Mutations in an antibody Fv directed at a GatB/Yqey domain protein

The target was a GatB/Yqey domain protein from the Microgenomates group, possibly a single domain of it: MIAKTLQTKIGEAMKAHDETRTSTLRLLLSAFNYEQINKQHDLTEEEELAVIRREAKKRKEAVEMYKGAGADDRATKEEAELAILQEYLPPEMGEEELAKIIDEAFTQRKSSRIC

The starting binder was an antibody Fv: VH: QVQLVQSGAEVKKPGSSVKVSCKASGGTSNNLAISWVRQAPGQGLEWMGWIASGFDKINYAQKFQGRVIITADESSNTAYMELNSLKSEDTAVYYCAKGPDDLVDGRSYYSDEGFNIWGQGTMVTVSS VL: DIVLTQTPLSLPVSLGDQASISCRSSQSLLDKYGDNSLHWYLQKPGQSPKLLIYKASNRYSGVPDRFSGSGSGTDFTLKISRVEAEDLGVYFCSQRKSIHTITFGAGTKLELK

The two are predicted to dock like this:
Amino acid sequence: MIAKTLQTKIGEAMKAHDETRTSTLRLLLSAFNYEQINKQHDLTEEEELAVIRREAKKRKEAVEMYKGAGADDRATKEEAELAILQEYLPPEMGEEELAKIIDEAFTQRKSSRIC
Amino acid sequence: QVQLVQSGAEVKKPGSSVKVSCKASGGTSNNLAISWVRQAPGQGLEWMGWIASGFDKINYAQKFQGRVIITADESSNTAYMELNSLKSEDTAVYYCAKGPDDLVDGRSYYSDEGFNIWGQGTMVTVSS
Amino acid sequence: DIVLTQTPLSLPVSLGDQASISCRSSQSLLDKYGDNSLHWYLQKPGQSPKLLIYKASNRYSGVPDRFSGSGSGTDFTLKISRVEAEDLGVYFCSQRKSIHTITFGAGTKLELK
């Protein structure tokens, strides 16, 4: 569970003087806390990945917009945060592979245990 | 709660220009990300372009490239859409719209959750 | 540009009926983050559009639970379990697969028989 290890990872980044990693992981922890409050339960592994994907997507779209506007210094900041968030995601999957995972999740729910 | 208030209805002659304003009020961040969407009478919605001032970004729909100018004044939280060389087929209601603001570490992000806030619309009539 | 095709264009109903509206995209709207960039709006006569469903299946705040969205990739459905008078109007789907462009479907008019 990623949320359980974030405090340790933040402490490691602080000791390494990695200011960008420290701040990025604190923002991710904050996002987990907000989502947990909204869901009113501890996040599952799937819910944790969904939060990380959401946070990564924000940065990726911001990079595209800043580069399109010629704001390269702001784009670089967003790229650095994106790279850190991507470390917590599975290897990138194609749209077809992702569609299969979504379909399997729906099938799994529809065919919930018959006992 | 954020509101978008647009300037009043206008009647224009063919060949002229119109400039519609859209003021955001009610606790909006300093990021002004506004889309412009029009609707001719009895017709569907047509996206014209957007400005995202927090990203210094402006995009126009291909159909309107060269005729539309979208700007923003962050000091007054107001976006503007100017449409030039008006024709009768430009008669429409013009809307401004925005998605939710998402503030992370003092930075505003555009959230891909659709347009949850719309202006009241501005009727522009081009009579020939 | 990505084309959104809505069917039907007109949907006559009686109050209390179930209604189903389709939106088909010319390209997949599913991104690598698992989001479908497909949103649904209702426009009542004389009013601005109002958001109902975002990212294919998420109900916007304050939208009654009789509204539901489903689908992924290219085929999307908006369902109303029991139509009420306040639900009458024109329904639009929209997409923003690219951050550079947005398109709308032509609309589906939900009207009384």

The site was largely helical, spanning target R53 to Q86, with L27 and the loop residue E92 also taking part. Light-chain loops met the charged target residues K57, K60 and E61. Heavy-chain CDR-H2 covered target A62, M65 and Y66, while CDR-H3 reached target L27, K58, E78 and E81. Residues are numbered sequentially along each chain, not by an antibody scheme. All structures and binding outcomes here are predictions, with no experimental measurements behind them.

The first candidate carried light-chain D35->K, and the predicted verdict was a severely impaired binder. In the starting design, this CDR-L1 aspartate formed a salt bridge with target K57. The variant could not be placed on the target with confidence. Reversing the charge probably turned an attraction into a repulsion between two lysines.

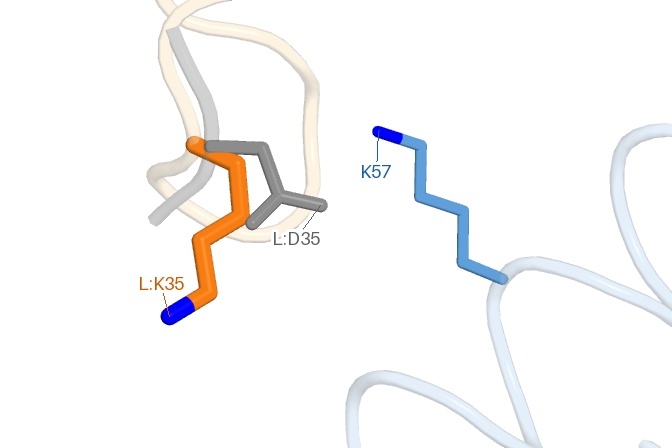
Light-chain D35->K laid onto the earlier pose beside target K57, with the old side chain in gray, the new one in orange and the target in blue. Throughout, dashed lines are the polar contacts of just the one model drawn; the text follows the consensus of the predictions, so the two can differ.

Against the target, light-chain Y33->F + R96->Y made for a far worse predicted binder than the starting design. Y33, in CDR-L1, had lain against target R53, A56, K57 and K60, and R96, in CDR-L3, had paired with target E61. No reliable pose emerged. Phenylalanine keeps the ring and drops only the hydroxyl, so the lost charge pair was the likelier cause, although the mutations were not separated.

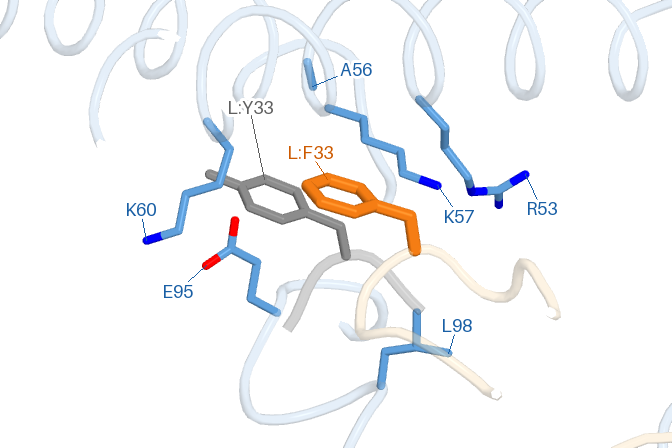
Light-chain Y33->F with target R53, A56, K57 and K60.

The heavy-chain D56->P + light-chain Y33->A change left predicted affinity about where it was. In CDR-H2, D56 had only grazed target A69, whereas proline rested against both Y66 and A69. The light-chain alanine kept just the contact with target R53. Light-chain D35 switched its salt bridge from target K57 to R54, and light-chain K55 and R96 came near like charges on the target. Gains and losses may have cancelled, and the starting design remained the current lead.

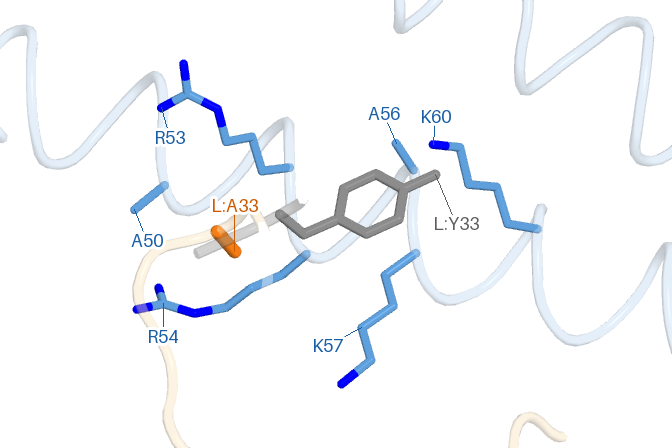
Light-chain Y33->A with target R53, R54, A56, K57 and K60.

For heavy-chain F55->I, the computed affinity was far lower than that of the current lead. The CDR-H2 phenylalanine had covered target A62, M65 and Y66, but isoleucine reached only the latter two. The pose shifted, and heavy-chain Y109 lost its packing on target E78 while light-chain K32 lost its salt bridge with target E92. New contacts, including a backbone hydrogen bond from heavy-chain G54 to target R74, evidently did not compensate. A shorter side chain that branches near the backbone may fit this patch poorly.

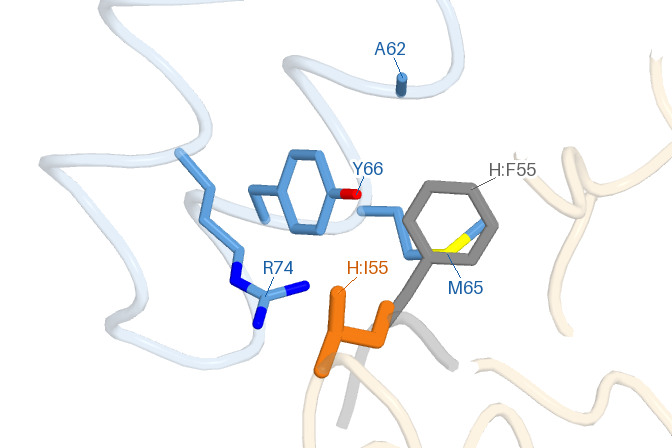
Heavy-chain F55->I with target A62, M65, Y66 and R74.

Relative to the current lead, light-chain D31->G + D35->N made the predicted interaction much weaker. Both CDR-L1 aspartates had formed salt bridges with target K57, and the model found no dependable pose without them. Asparagine is close to aspartate in shape but uncharged, while glycine also loosens the backbone. Together with the earlier charge reversal, this suggested that the target lysine needs an acidic partner.

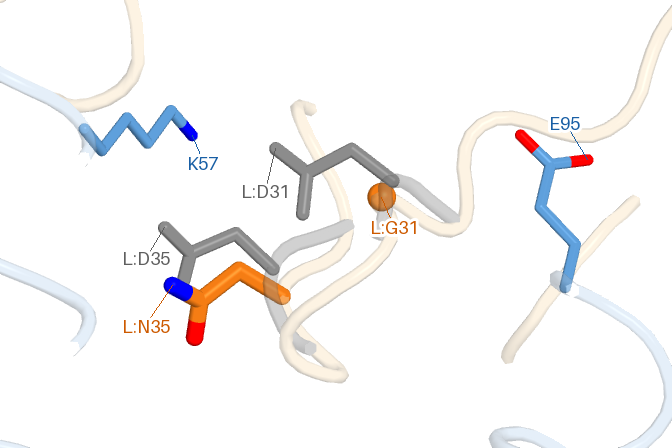
Light-chain D31->G + D35->N laid onto the earlier pose, with target K57 and E95.

Next to the current lead, the heavy-chain K57->Y + light-chain I102->T variant was predicted to bind better. Heavy-chain position 57, in CDR-H2, touched target M65 both before and after. An aromatic ring plausibly offers methionine a broader nonpolar surface than lysine does. Light-chain position 102, in CDR-L3, had no persistent target contact with either residue, though an indirect contribution could not be excluded. Both mutations were carried forward as the new lead.

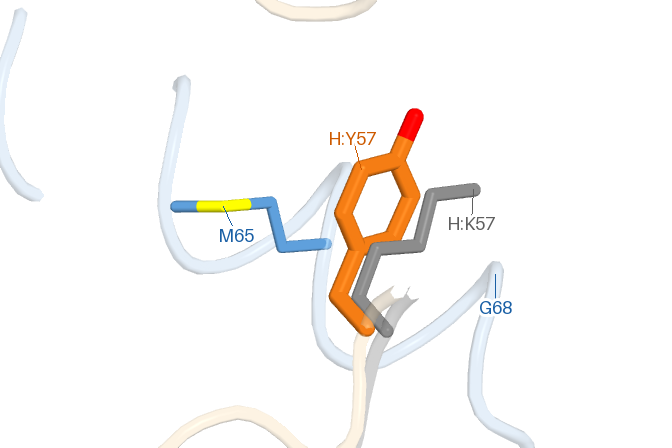
Heavy-chain K57->Y with target M65 and G68.

For heavy-chain G54->I + V104->T, the predicted verdict was a roughly equivalent binder. Glycine in CDR-H2 had skimmed target Y66 and R74, and isoleucine skimmed only R74. In CDR-H3, the valine's packing on target L27 gave way to a hydrogen bond from threonine to target K58, and light-chain H100 picked up target E64. Trading a nonpolar contact for a polar one brought no apparent net benefit, and neither mutation was kept.

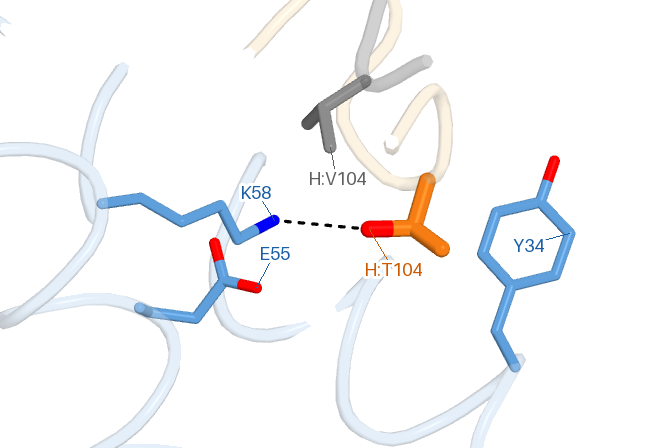
Heavy-chain V104->T, with the old binder laid onto the new pose, near target Y34, E55 and K58.

Heavy-chain F55->I, now applied to the lead containing heavy-chain Y57, made for a far worse predicted binder. Isoleucine again retained target M65 and Y66 but lost A62. The same result in two backgrounds strengthened the inference that this position must span the whole patch.

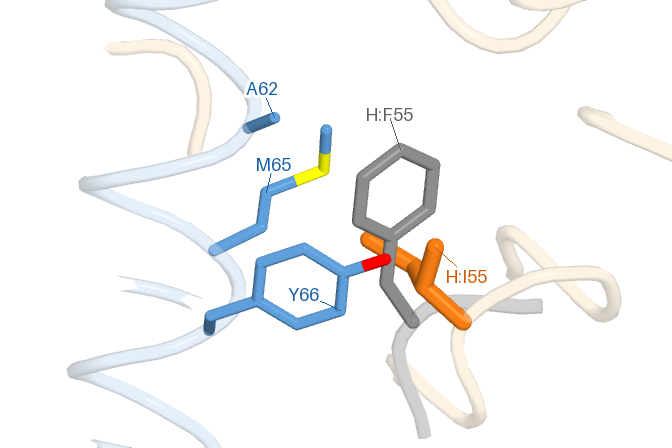
Heavy-chain F55->I with target A62, M65 and Y66.

The heavy-chain G54->F change did not appreciably alter predicted affinity. Where glycine had brushed target Y66 and R74, the ring only brushed Y66. Heavy-chain R107 gained a contact with target L27, and light-chain H100 one with target E64. Added bulk seemed to find little to pack against at this position, and the glycine stayed.

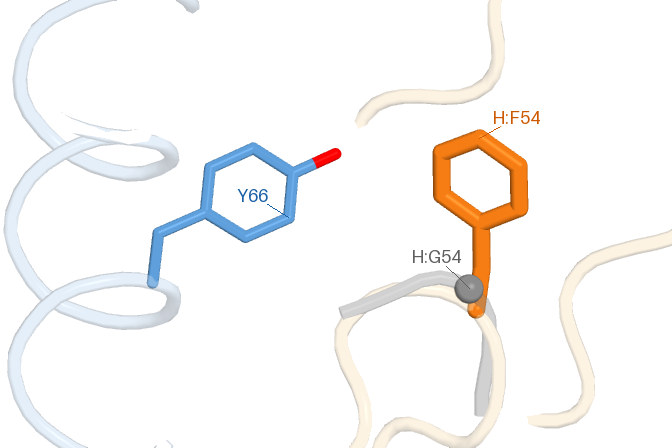
Heavy-chain G54->F with target Y66.

The modelled affinity of heavy-chain F55->A + Y57->D was far below that of the current lead. Both aromatic residues had lain on target M65, with F55 also covering A62 and Y66, and the variant yielded no trustworthy pose. Alanine removes most of the packing surface, and aspartate would bring a charge against methionine. Either could have been responsible.

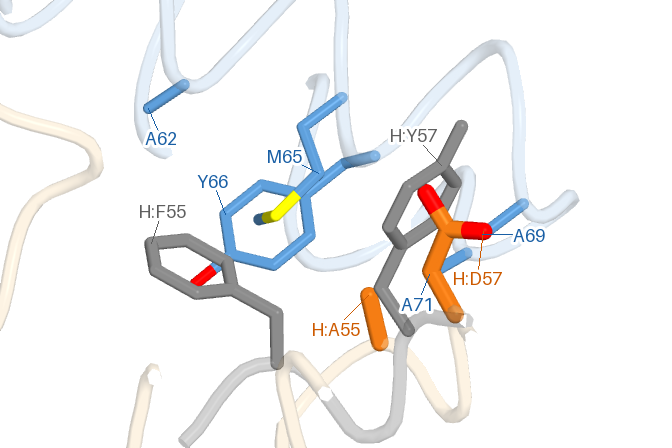
Heavy-chain F55->A + Y57->D with target A62, M65, Y66 and A69.

Relative to the current lead, heavy-chain F55->W made the computed interaction much weaker. Tryptophan touched target A62, M65 and Y66 just as phenylalanine had, so the contacts did not explain the drop. The larger, rigid ring system may have been hard to accommodate. Reaching the whole patch was apparently not sufficient.

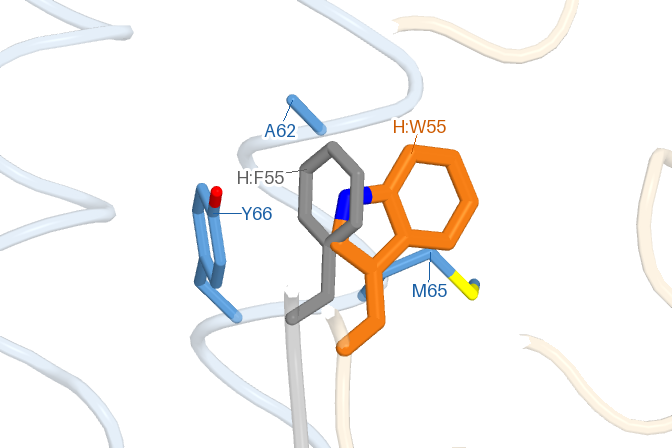
Heavy-chain F55->W with target A62, M65 and Y66.

The heavy-chain F55->M + light-chain I99->V variant was expected to bind better than the current lead. Methionine preserved the contacts with target A62, M65 and Y66. Long, unbranched and flexible, it may follow this surface in a way that isoleucine and tryptophan cannot. In CDR-L3, valine kept target E61 and M65 but released E64, which the neighbouring light-chain H100 took up as the pose shifted. The gain could not be assigned to either mutation alone, and both entered the lead.

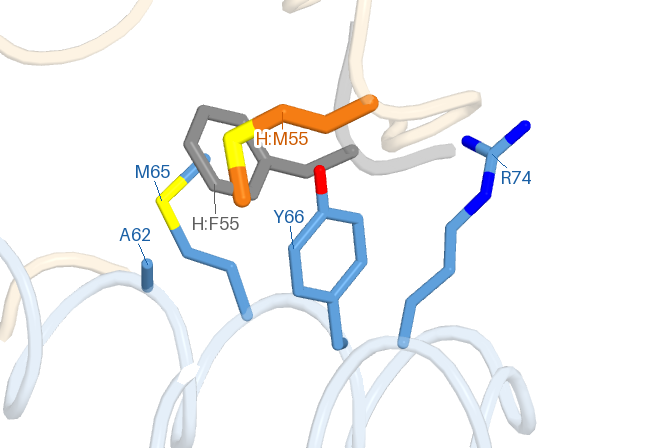
Heavy-chain F55->M with target A62, M65, Y66 and R74.

For heavy-chain Y110->E + light-chain K32->R, the predicted verdict was an impaired binder. The CDR-H3 tyrosine had rested on target K58, whereas glutamate made no lasting contact despite its complementary charge. In CDR-L1, arginine stayed near the like-charged target K60, as lysine had, and added packing and a salt bridge with target E92. Losing the tyrosine may have outweighed that gain, and the pair was not retained.

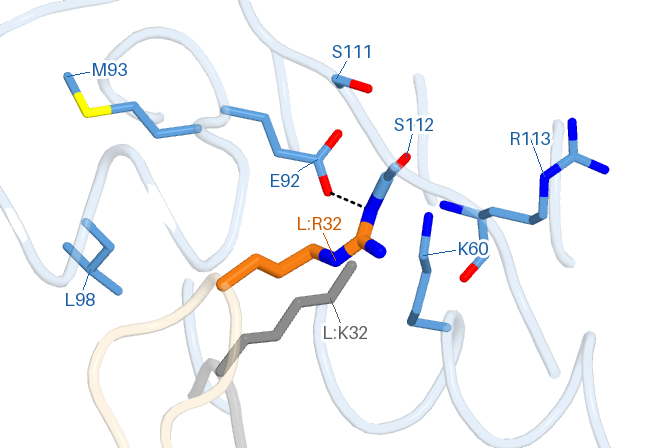
Light-chain K32->R with target K60, E92 and M93.

Against the target, heavy-chain G54->S made for a better predicted binder, and it became the lead. The glycine's glancing contacts with target Y66 and R74 were replaced by a backbone hydrogen bond to R74. Because the bond involved the backbone, serine may have helped by steadying the loop. Isoleucine and phenylalanine had formed no such bond here and had brought no gain.

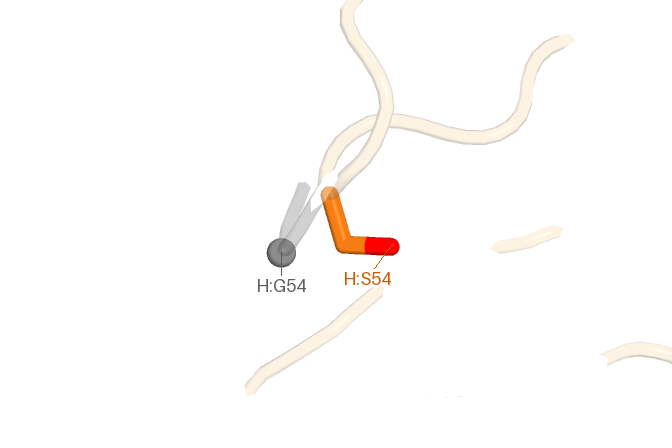
Heavy-chain G54->S, with no target residue close enough to be drawn.

The best design combined heavy-chain G54->S + F55->M + K57->Y with light-chain I99->V + I102->T. It was predicted to bind far better than the starting design, with a confidently modelled interface.

Its sequence was: VH: QVQLVQSGAEVKKPGSSVKVSCKASGGTSNNLAISWVRQAPGQGLEWMGWIASSMDYINYAQKFQGRVIITADESSNTAYMELNSLKSEDTAVYYCAKGPDDLVDGRSYYSDEGFNIWGQGTMVTVSS VL: DIVLTQTPLSLPVSLGDQASISCRSSQSLLDKYGDNSLHWYLQKPGQSPKLLIYKASNRYSGVPDRFSGSGSGTDFTLKISRVEAEDLGVYFCSQRKSVHTTTFGAGTKLELK

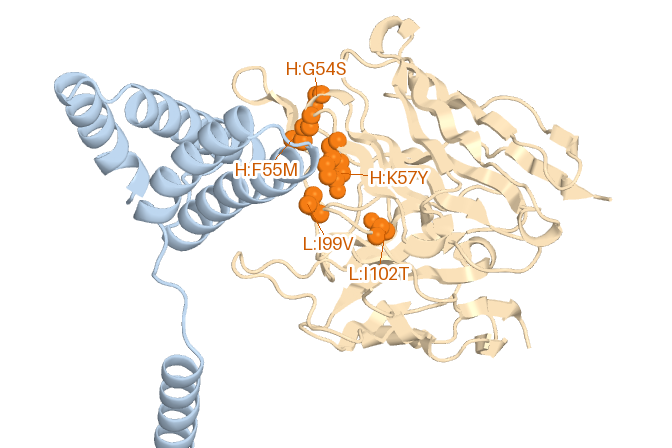
The whole final complex, with the target in pale blue, the binder in pale orange and the side chains that differ from the start as orange spheres.

Overall, the predictions favored close nonpolar packing on target A62, M65 and Y66, supported by charge pairs. Heavy-chain position 55 suited methionine or phenylalanine, flanked by W50 and a tyrosine at 57, with a small serine at 54 near target R74. Light-chain V99 and H100 covered target E61, M65 and E64. The light chain was best left with acidic residues at 31 and 35 for target K57, and arginine at 96 for target E61. Heavy-chain D102 paired with target K58, R107 with E78 and E81, and Y109 lay on K58, A62 and E78, although these binder positions were never varied.

The predictions argued against reversing or neutralizing the charge facing target K57, and against isoleucine or tryptophan at heavy-chain 55. Extra bulk at heavy-chain 54 offered nothing. Light-chain R96->Y and heavy-chain F55->A, Y57->D and Y110->E also warrant caution, though each was seen only alongside another mutation.